A minibinder for a GNAT family N-acetyltransferase

An aspartate near the beginning of a helix places a negative charge beside a largely nonpolar patch of strands on the target, a GNAT family N-acetyltransferase. A helical minibinder of 90 residues is modelled across both features.

Target sequence: MSLGFALLPTSLTDLETLVQMRIAAMRESLERLGRFDPQRARERFAASFAAERCHFILSDGQPAGFIQSQSHGDHLSLQHLYVLPQFQGRGLGAKALEQLLERSANEQLPIHLDALRGSDSNRFYRRLGFVQVGESEWDIHYVRPADPPRA

Starting design: GPVPKNFEEYEKVLLLDMKGRLEFFREVNGVKNPEEKYVLTTALISRNALKSNYKESPLGQKLIDELYEKLKSIIENEGPEKMIKIIEAQ

A model of the two together, with the target as the first chain:
């Protein structure tokens, strides 16, 4: 039986669902860091949410998380990638990134992202080839160079 | 826009929301005829989105749940193709 990986588009009315998925995915890390604030989390997510660039991650038909990315002309950004705790450890994050990685290689554009300082996501991104290029009080700034062009 | 005021108006909003999601699902995943599990998940996601959008309406909360159960039954008992035909008629 396959995992049945698929992406499902979002709409503007998914805001609260996505906020709750994000909170669930980050709760342990945010509580450990003393930054758990659901109202602030909702406000920050709403400011960055772009339904046309966002998709639910489905695992065997079940909503397991979501991904949002953007092209900026000279780079790509990964703006959101969250997988619910019960779905973590199954490679869904890497699977969801496949299209963005392919686009990066085809267009020869780097991918930029920020990860919460001290979260487990830092190890995940480094294993995928992201390199730290900066930091702020709460975030580590990463860039993944484009893969070499295919021969 | 205006809050839906009855079962028929909520049904139209829910079906249109599902229609948009399934049209993009076909494009993004390269799938012409989505399997039952994906049509069921689409209905669930649309239900949750509408319940959030109309959270201040107790009538809306009740009607959206009734509509979801109706659509779920159609999908499970009559098949996802029947639901897709209903949606395409919108």
């Amino acid at each position: 039986m396959s995992l049945g990986f698929a992406l499902l588009p979002t709409s503007l009315t998914d805001l609260e669902t996505l906020v709750q998925m994000r909170i669930a995915a980050m709760r342990e890390s945010l509580e450990r860091l003393g930054r758990f604030d659901p109202q602030r989390a909702r406000e920050r997510f709403a400011a960055s949410f772009a339904a046309e660039r966002c998709h639910f991650i489905l695992s065997d038909g079940q909503p397991a998380g979501f991904i949002q990315s953007q092209s900026h002309g000279d780079h790509l950004s990964l703006q959101h990638l969250y997988v619910l705790p019960q779905f973590q450890g199954r490679g869904l994050g890497a699977k969801a990134l496949e299209q963005l990685l392919e686009r990066s290689a085809n267009e020869q554009l780097p991918i930029h992202l920020d990860a919460l300082r001290g979260s487990d996501s830092n190890r995940f991104y480094r294993r995928l080839g992201f390199v730290q290029v900066g930091e702020s009080e709460w975030d580590i700034h990463y860039v993944r160079p484009a893969d070499p062009p295919r021969a | 826009g205006p809050v839906p005021k009855n079962f028929e108006e909520y049904e139209k909003v829910l079906l249109l929301d599902m229609k948009g999601r399934l049209e993009f699902f076909r494009e993004v995943n390269g799938v012409k005829n989505p399997e039952e599990k994906y049509v069921l998940t689409t209905a669930l996601i649309s239900r949750n989105a509408l319940k959030s959008n109309y959270k201040e309406s107790p009538l809306g909360q009740k009607l959206i749940d009734e509509l979801y159960e109706k659509l779920k039954s159609i999908i499970e008992n009559e098949g996802p193709e029947k639901m897709i035909k209903i949606i395409e008629a919108q």

From the binder's first helix, Arg21 reaches that aspartate, Asp14, while Phe24, Phe25, Val28 and Asn29 follow the target strand from Ala6 to Pro9. From the second helix, Lys37, Tyr38, Thr41 and Ile45 cover a surface that includes the target's Leu8, Phe56, Leu58 and Pro63 and its loop at Asp60 and Gly61. Binder Ala49 and Asn53 rest against target Thr13.

All structures and outcomes here are computer predictions, not measurements. Each trial mutates the best binder so far, called the incumbent, and is compared with it.

Trial 1. On a quick pass, Arg21 to Ser seems to hurt predicted binding severely. The arginine forms a salt bridge with target Asp14 and hydrogen bonds to target Ser11 and the backbone of Pro9. With serine, the binder cannot be placed reliably, probably because a short, neutral side chain supplies neither the reach nor the charge.

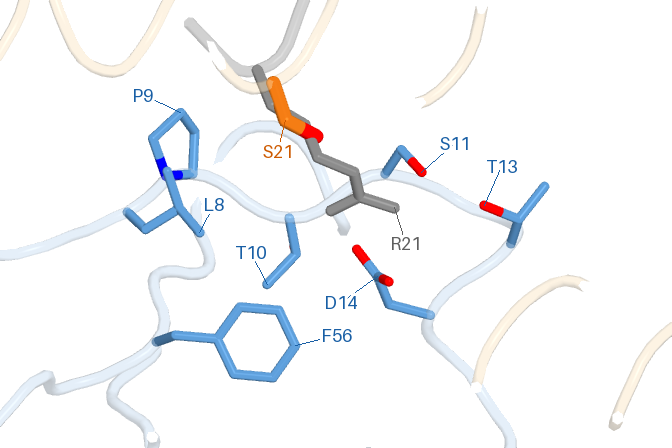
Binder Arg21 to Ser, with the old side chain in gray, the new one in orange and target residues, including Pro9, Ser11 and Asp14, in blue. In every panel, a dashed line is a polar contact in that particular model; the text follows the consensus of the predictions, so the two can differ.

Trial 2. Asp17 to Asn together with Arg21 to Glu seems to diminish predicted affinity greatly. Binder Asp17 only grazes target Ser11 and Thr13, and the variant has no dependable docking position. Glutamate facing the target's negative Asp14 is the likelier cause, since losing the arginine is already costly alone.

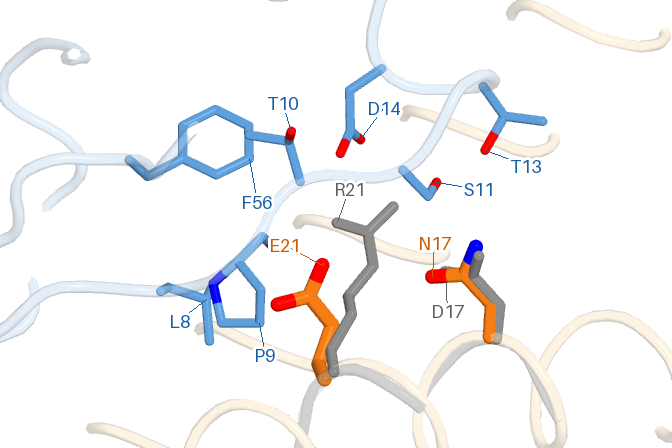
Asp17 to Asn and Arg21 to Glu, overlaid on the earlier pose near target Ser11, Thr13 and Asp14.

Trial 3. The Thr41 to Ala mutant is classed as affinity-enhancing in the prediction. Threonine, on the second helix, touches target Leu58 and Pro63 and hydrogen bonds to the backbone of Gly61, whereas alanine simply rests against Gly61. A smaller side chain may let the helix sit more comfortably beside this loop. The mutation is carried forward.

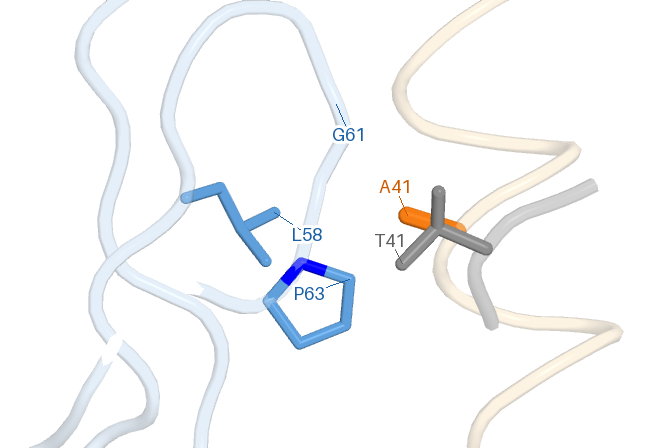
Thr41 to Ala beside target Leu58, Gly61 and Pro63.

Trial 4. With Asn77 to Lys in place, the binder roughly matches the incumbent in predicted binding. The position lies on the third helix, where neither side chain makes lasting contact with the target, so the added charge presumably has little to act on. Asn77 stays.

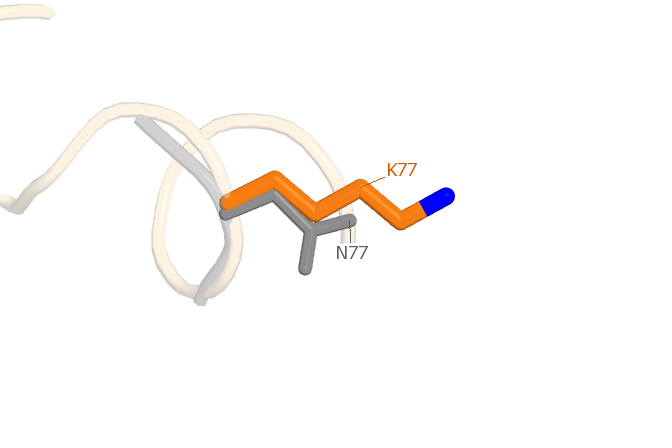
Asn77 to Lys, with no target residue near enough to draw.

Trial 5. If Ala41 to Phe and Ile45 to Arg go ahead, the incumbent is expected to remain much the better binder. Ile45 nestles among target Leu8, Phe56 and Pro63, and the double mutant finds no convincing fit. A charge in that nonpolar patch and a ring beside the target's loop are both plausible causes, which this trial cannot separate.

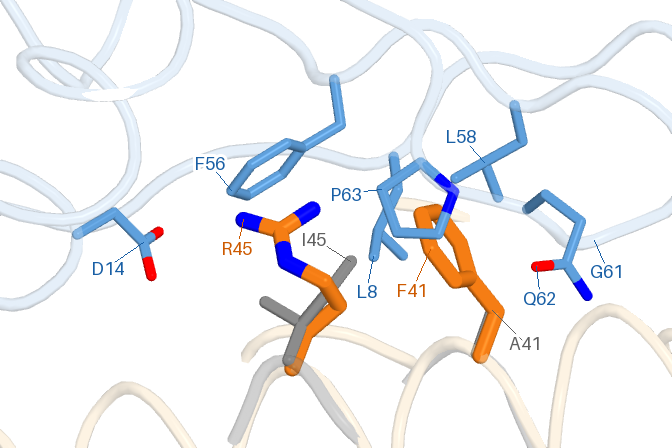
Ala41 to Phe and Ile45 to Arg, overlaid on the earlier pose near target Leu8, Phe56, Gly61 and Pro63.

Trial 6. A quick look at Asn29 to Ile with Lys37 to Ser suggests a large loss of predicted binding. Asn29 hydrogen bonds to the backbone of target Leu7, while Lys37 lies along the target's loop and forms a salt bridge with Asp60. The new side chains cannot reproduce those polar interactions, and the binder's placement becomes uncertain. Either mutation, or both, could be responsible.

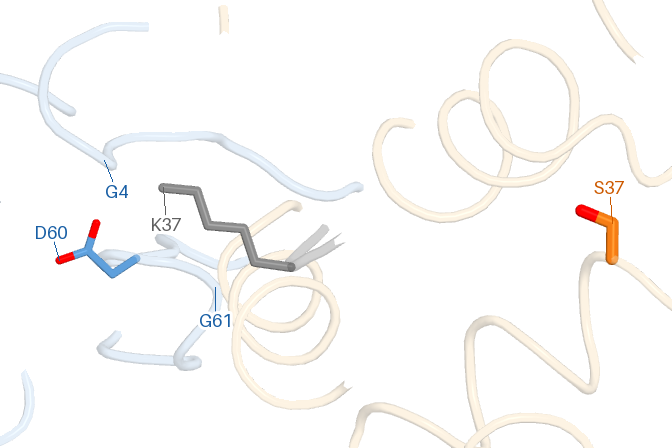
Lys37 to Ser near target Gly4, Asp60 and Gly61.

Trial 7. Phe24 to His seems to enhance predicted affinity greatly. Both rings lie against target Pro9 from the first helix, so the contacts do not explain the gain. One possibility is that a large, wholly nonpolar ring suits this spot poorly. His24 joins Ala41 in the incumbent.

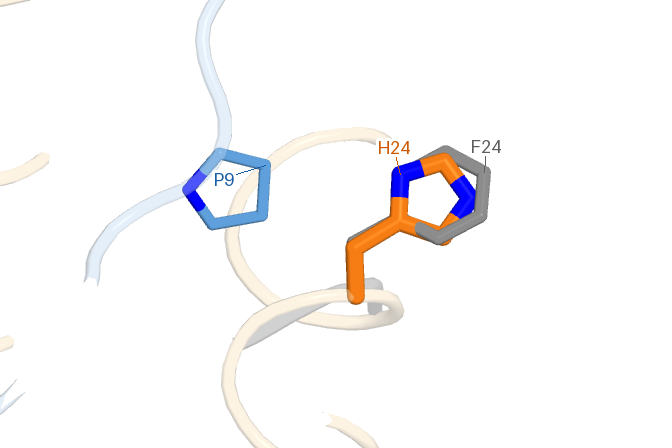
Phe24 to His beside target Pro9.

Trial 8. The Phe25 to Trp mutant is predicted to be strongly affinity-reducing. Phenylalanine spans target Ala6, Leu7 and Leu8, but tryptophan only brushes Leu8. Binder Val28 loses target Leu7 and His55, and binder Arg21 loses its bond to the target backbone at Pro9. New contacts with target Thr13 and Glu16 do not compensate. The larger ring appears to lever the first helix away from the strand.

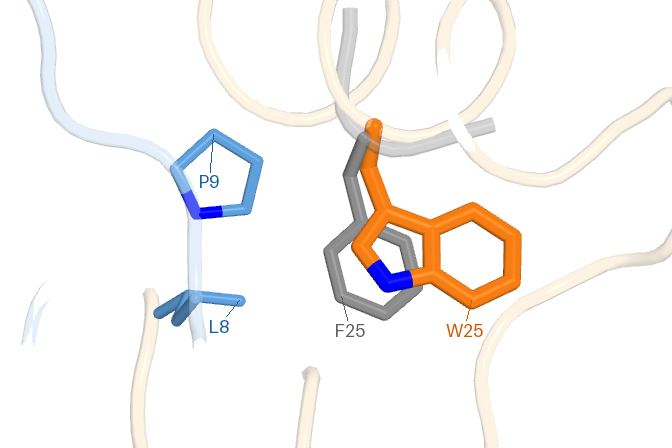
Phe25 to Trp near target Leu8 and Pro9, with the old binder overlaid on the new pose.

Trial 9. With Phe25 to Asn and Glu35 to Met in place, the binder is computed to be about level with the incumbent. Asn25 touches target Pro9 instead of Ala6 through Leu8, and binder loop position 35 has no regular partner before or after. Binder Arg21 and Val28 lose the same contacts as in trial 8, while Arg21 gains target Thr13 and binder Lys37 gains target Met1 and Leu3. Excess bulk at position 25 thus seems more harmful than losing the ring. Neither mutation is kept.

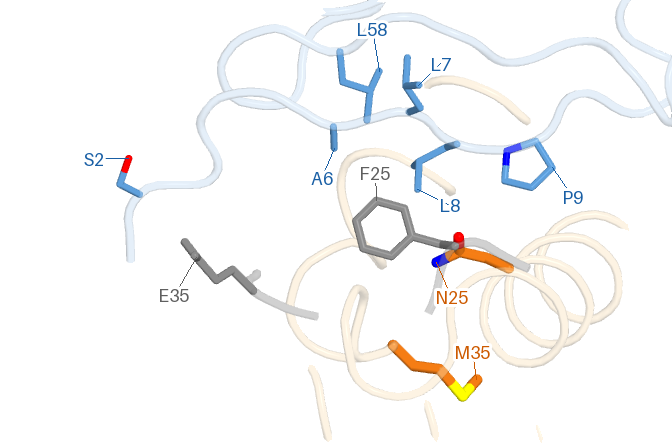
Phe25 to Asn and Glu35 to Met, with target residues including Ala6, Leu7, Leu8 and Pro9.

Trial 10. If Tyr38 to Thr goes ahead, the variant is expected to bind about as well as the incumbent. Tyrosine covers target Ala6, Leu58 and Gly61, while threonine only skims the first two. Binder His24 and Phe25 also lose strand contacts, but binder Thr42 now meets target Leu8, which may offset the losses. Tyr38 stays.

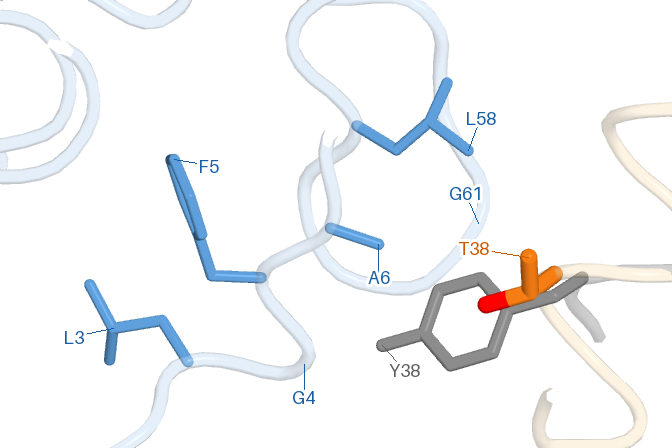
Tyr38 to Thr near target Ala6, Leu58 and Gly61.

Trial 11. On a quick pass, Ala41 to Met seems to hurt modelled binding badly. Methionine extends beyond target Gly61 to Leu58, Gln62 and Pro63, but binder Ile45 loses its own hold on Pro63. Added contact need not mean a better fit: as trial 3 suggests, there is probably little room here.

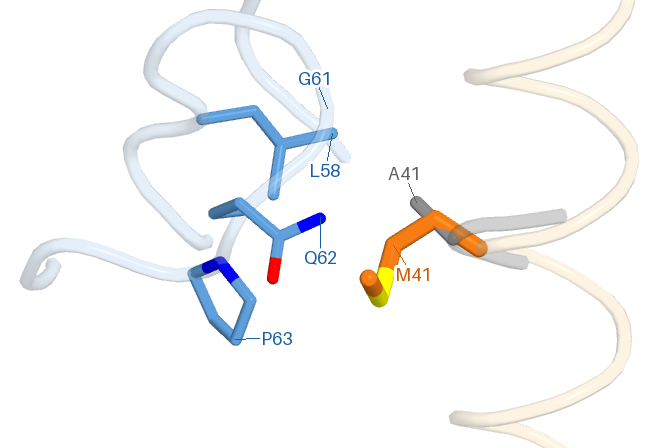
Ala41 to Met among target Leu58, Gly61, Gln62 and Pro63.

Trial 12. Asp17 to Pro seems to diminish predicted affinity. The aspartate's light contact with target Ser11 and Thr13 disappears. Binder Ser52 meets target Glu16, and binder Asn53 trades packing against target Thr13 for a hydrogen bond to its backbone. Proline lacks the amide hydrogen used in helical bonding, so it may distort the first helix a turn before Arg21.

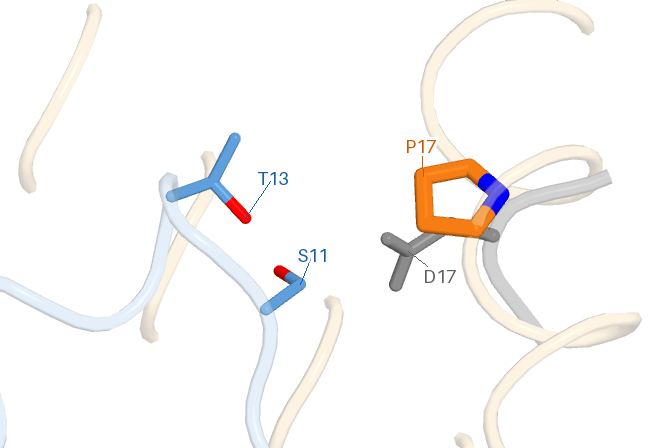
Asp17 to Pro near target Ser11 and Thr13.

Trial 13. The Ile45 to Tyr mutant is classed as strongly affinity-reducing in the prediction. Isoleucine's fit against target Leu8, Phe56 and Pro63 gives way to a complex with no well-defined arrangement. Tyrosine, like the arginine of trial 5, is longer and has a polar tip, which suggests that this patch prefers a compact hydrocarbon.

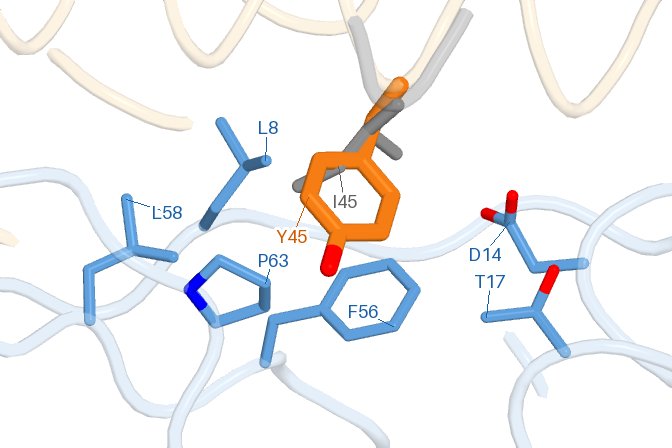
Ile45 to Tyr among target Leu8, Phe56, Leu58 and Pro63.

Trial 14. With Tyr38 to Lys and Thr42 to Asn in place, the binder falls far below the incumbent in predicted binding. Beforehand, Tyr38 lies over target Ala6, Leu58 and Gly61, and Thr42 just reaches target Leu8. Afterwards, no trustworthy complex emerges. Since threonine can replace the tyrosine, the trouble may be the added charge or polarity over a nonpolar surface, though neither mutation is tested alone.

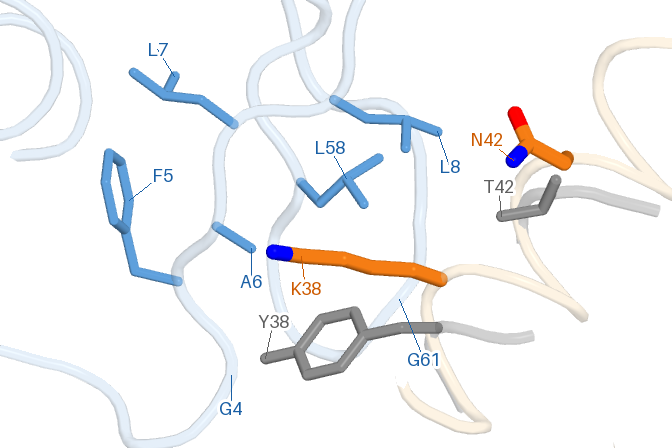
Tyr38 to Lys and Thr42 to Asn near target Ala6, Leu8, Leu58 and Gly61.

Trial 15. If Tyr38 to Arg and Ala41 to His go ahead, the incumbent is predicted to be the better binder by far. Both original residues touch target Gly61, and the variant's position is too uncertain to assign contacts. Crowding at binder position 41 could suffice, as methionine suggests, so the arginine's share is unknown.

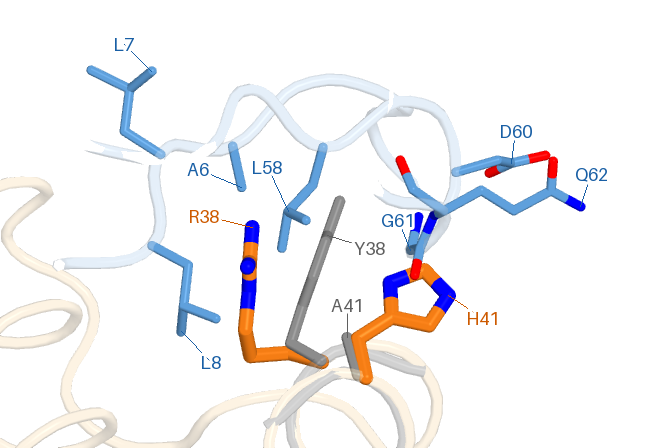
Tyr38 to Arg and Ala41 to His, overlaid on the earlier pose near target Ala6, Leu58 and Gly61.

Trial 16. A quick look at Asn29 to Trp points to a steep drop in predicted binding. Tryptophan keeps the contact with target Ala6 and a hydrogen bond to the Leu7 backbone, and adds target Phe5. However, binder Val28 parts from Leu7 and binder Asn53 from target Thr13. Accommodating the large ring may shift the binder as a whole.

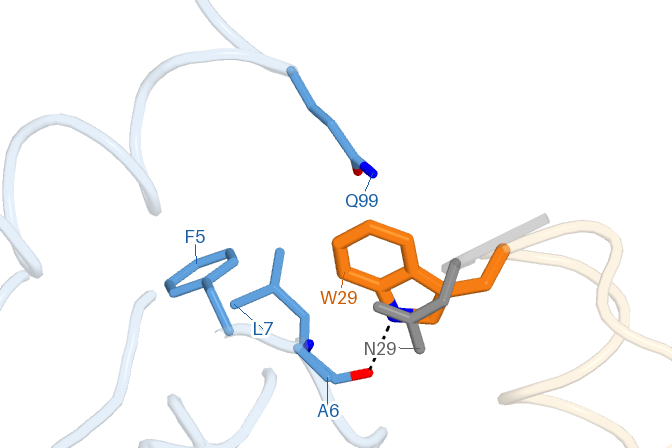
Asn29 to Trp near target Phe5, Ala6, Leu7 and Gln99.

Trial 17. His24 to Gly together with Thr42 to Ile seems to enhance predicted affinity. Glycine keeps only a trace of histidine's contact with target Pro9, which binder Val28 now meets. Isoleucine settles against target Leu8, a nonpolar partner that threonine hardly reaches. The gain comes although binder Arg21, Phe25 and Asn53 lose contacts with target Pro9, Leu7 and Thr13, respectively. Neither mutation can be credited alone, and both are carried forward.

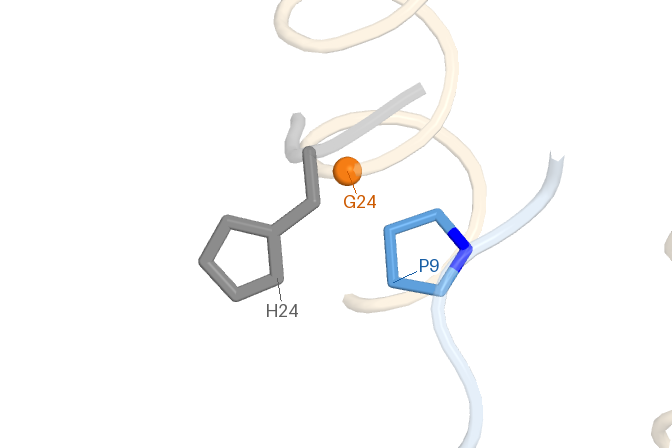
His24 to Gly beside target Pro9.

The best design overall is that of trial 17, which differs from the start by Phe24 to Gly, Thr41 to Ala and Thr42 to Ile. It is predicted to bind far better than the starting design, and its interface is modelled with confidence.

Final design: GPVPKNFEEYEKVLLLDMKGRLEGFREVNGVKNPEEKYVLAIALISRNALKSNYKESPLGQKLIDELYEKLKSIIENEGPEKMIKIIEAQ

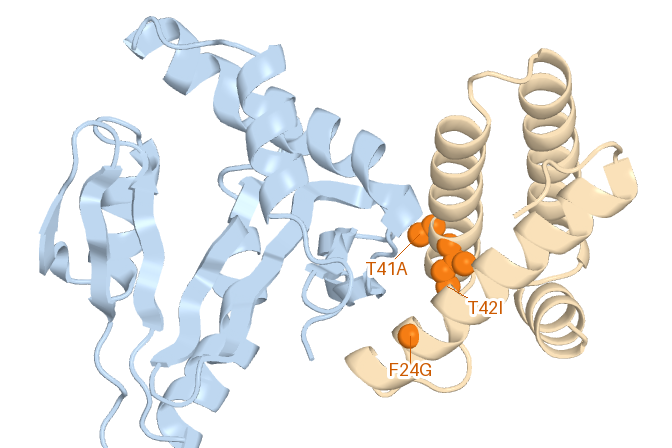
The final complex, with the target in pale blue, the binder in pale orange and the side chains that differ from the start as orange spheres.

Against this target, the predictions favor a compact nonpolar core flanked by polar anchors. The best-supported binder residues are Arg21, whose long, positive side chain pairs with target Asp14, and Ile45, which fits target Leu8, Phe56 and Pro63. Binder Asn29 at the target's Leu7 backbone and binder Lys37 at target Asp60 also look worth keeping, although Lys37 is never mutated alone.

Around these, the predictions favor a small residue such as alanine at binder position 41, histidine over phenylalanine at 24 and, better still, glycine at 24 paired with isoleucine at 42. Binder Phe25, Val28 and Tyr38 cover the target's strands, though variants lacking either ring can hold level. The changes to avoid are loss of the arginine at 21, tryptophan at 25 or 29, bulk at 41, long side chains with polar tips at 45, and proline at 17. A positive charge at 38 is also suspect, but only on the evidence of paired mutations.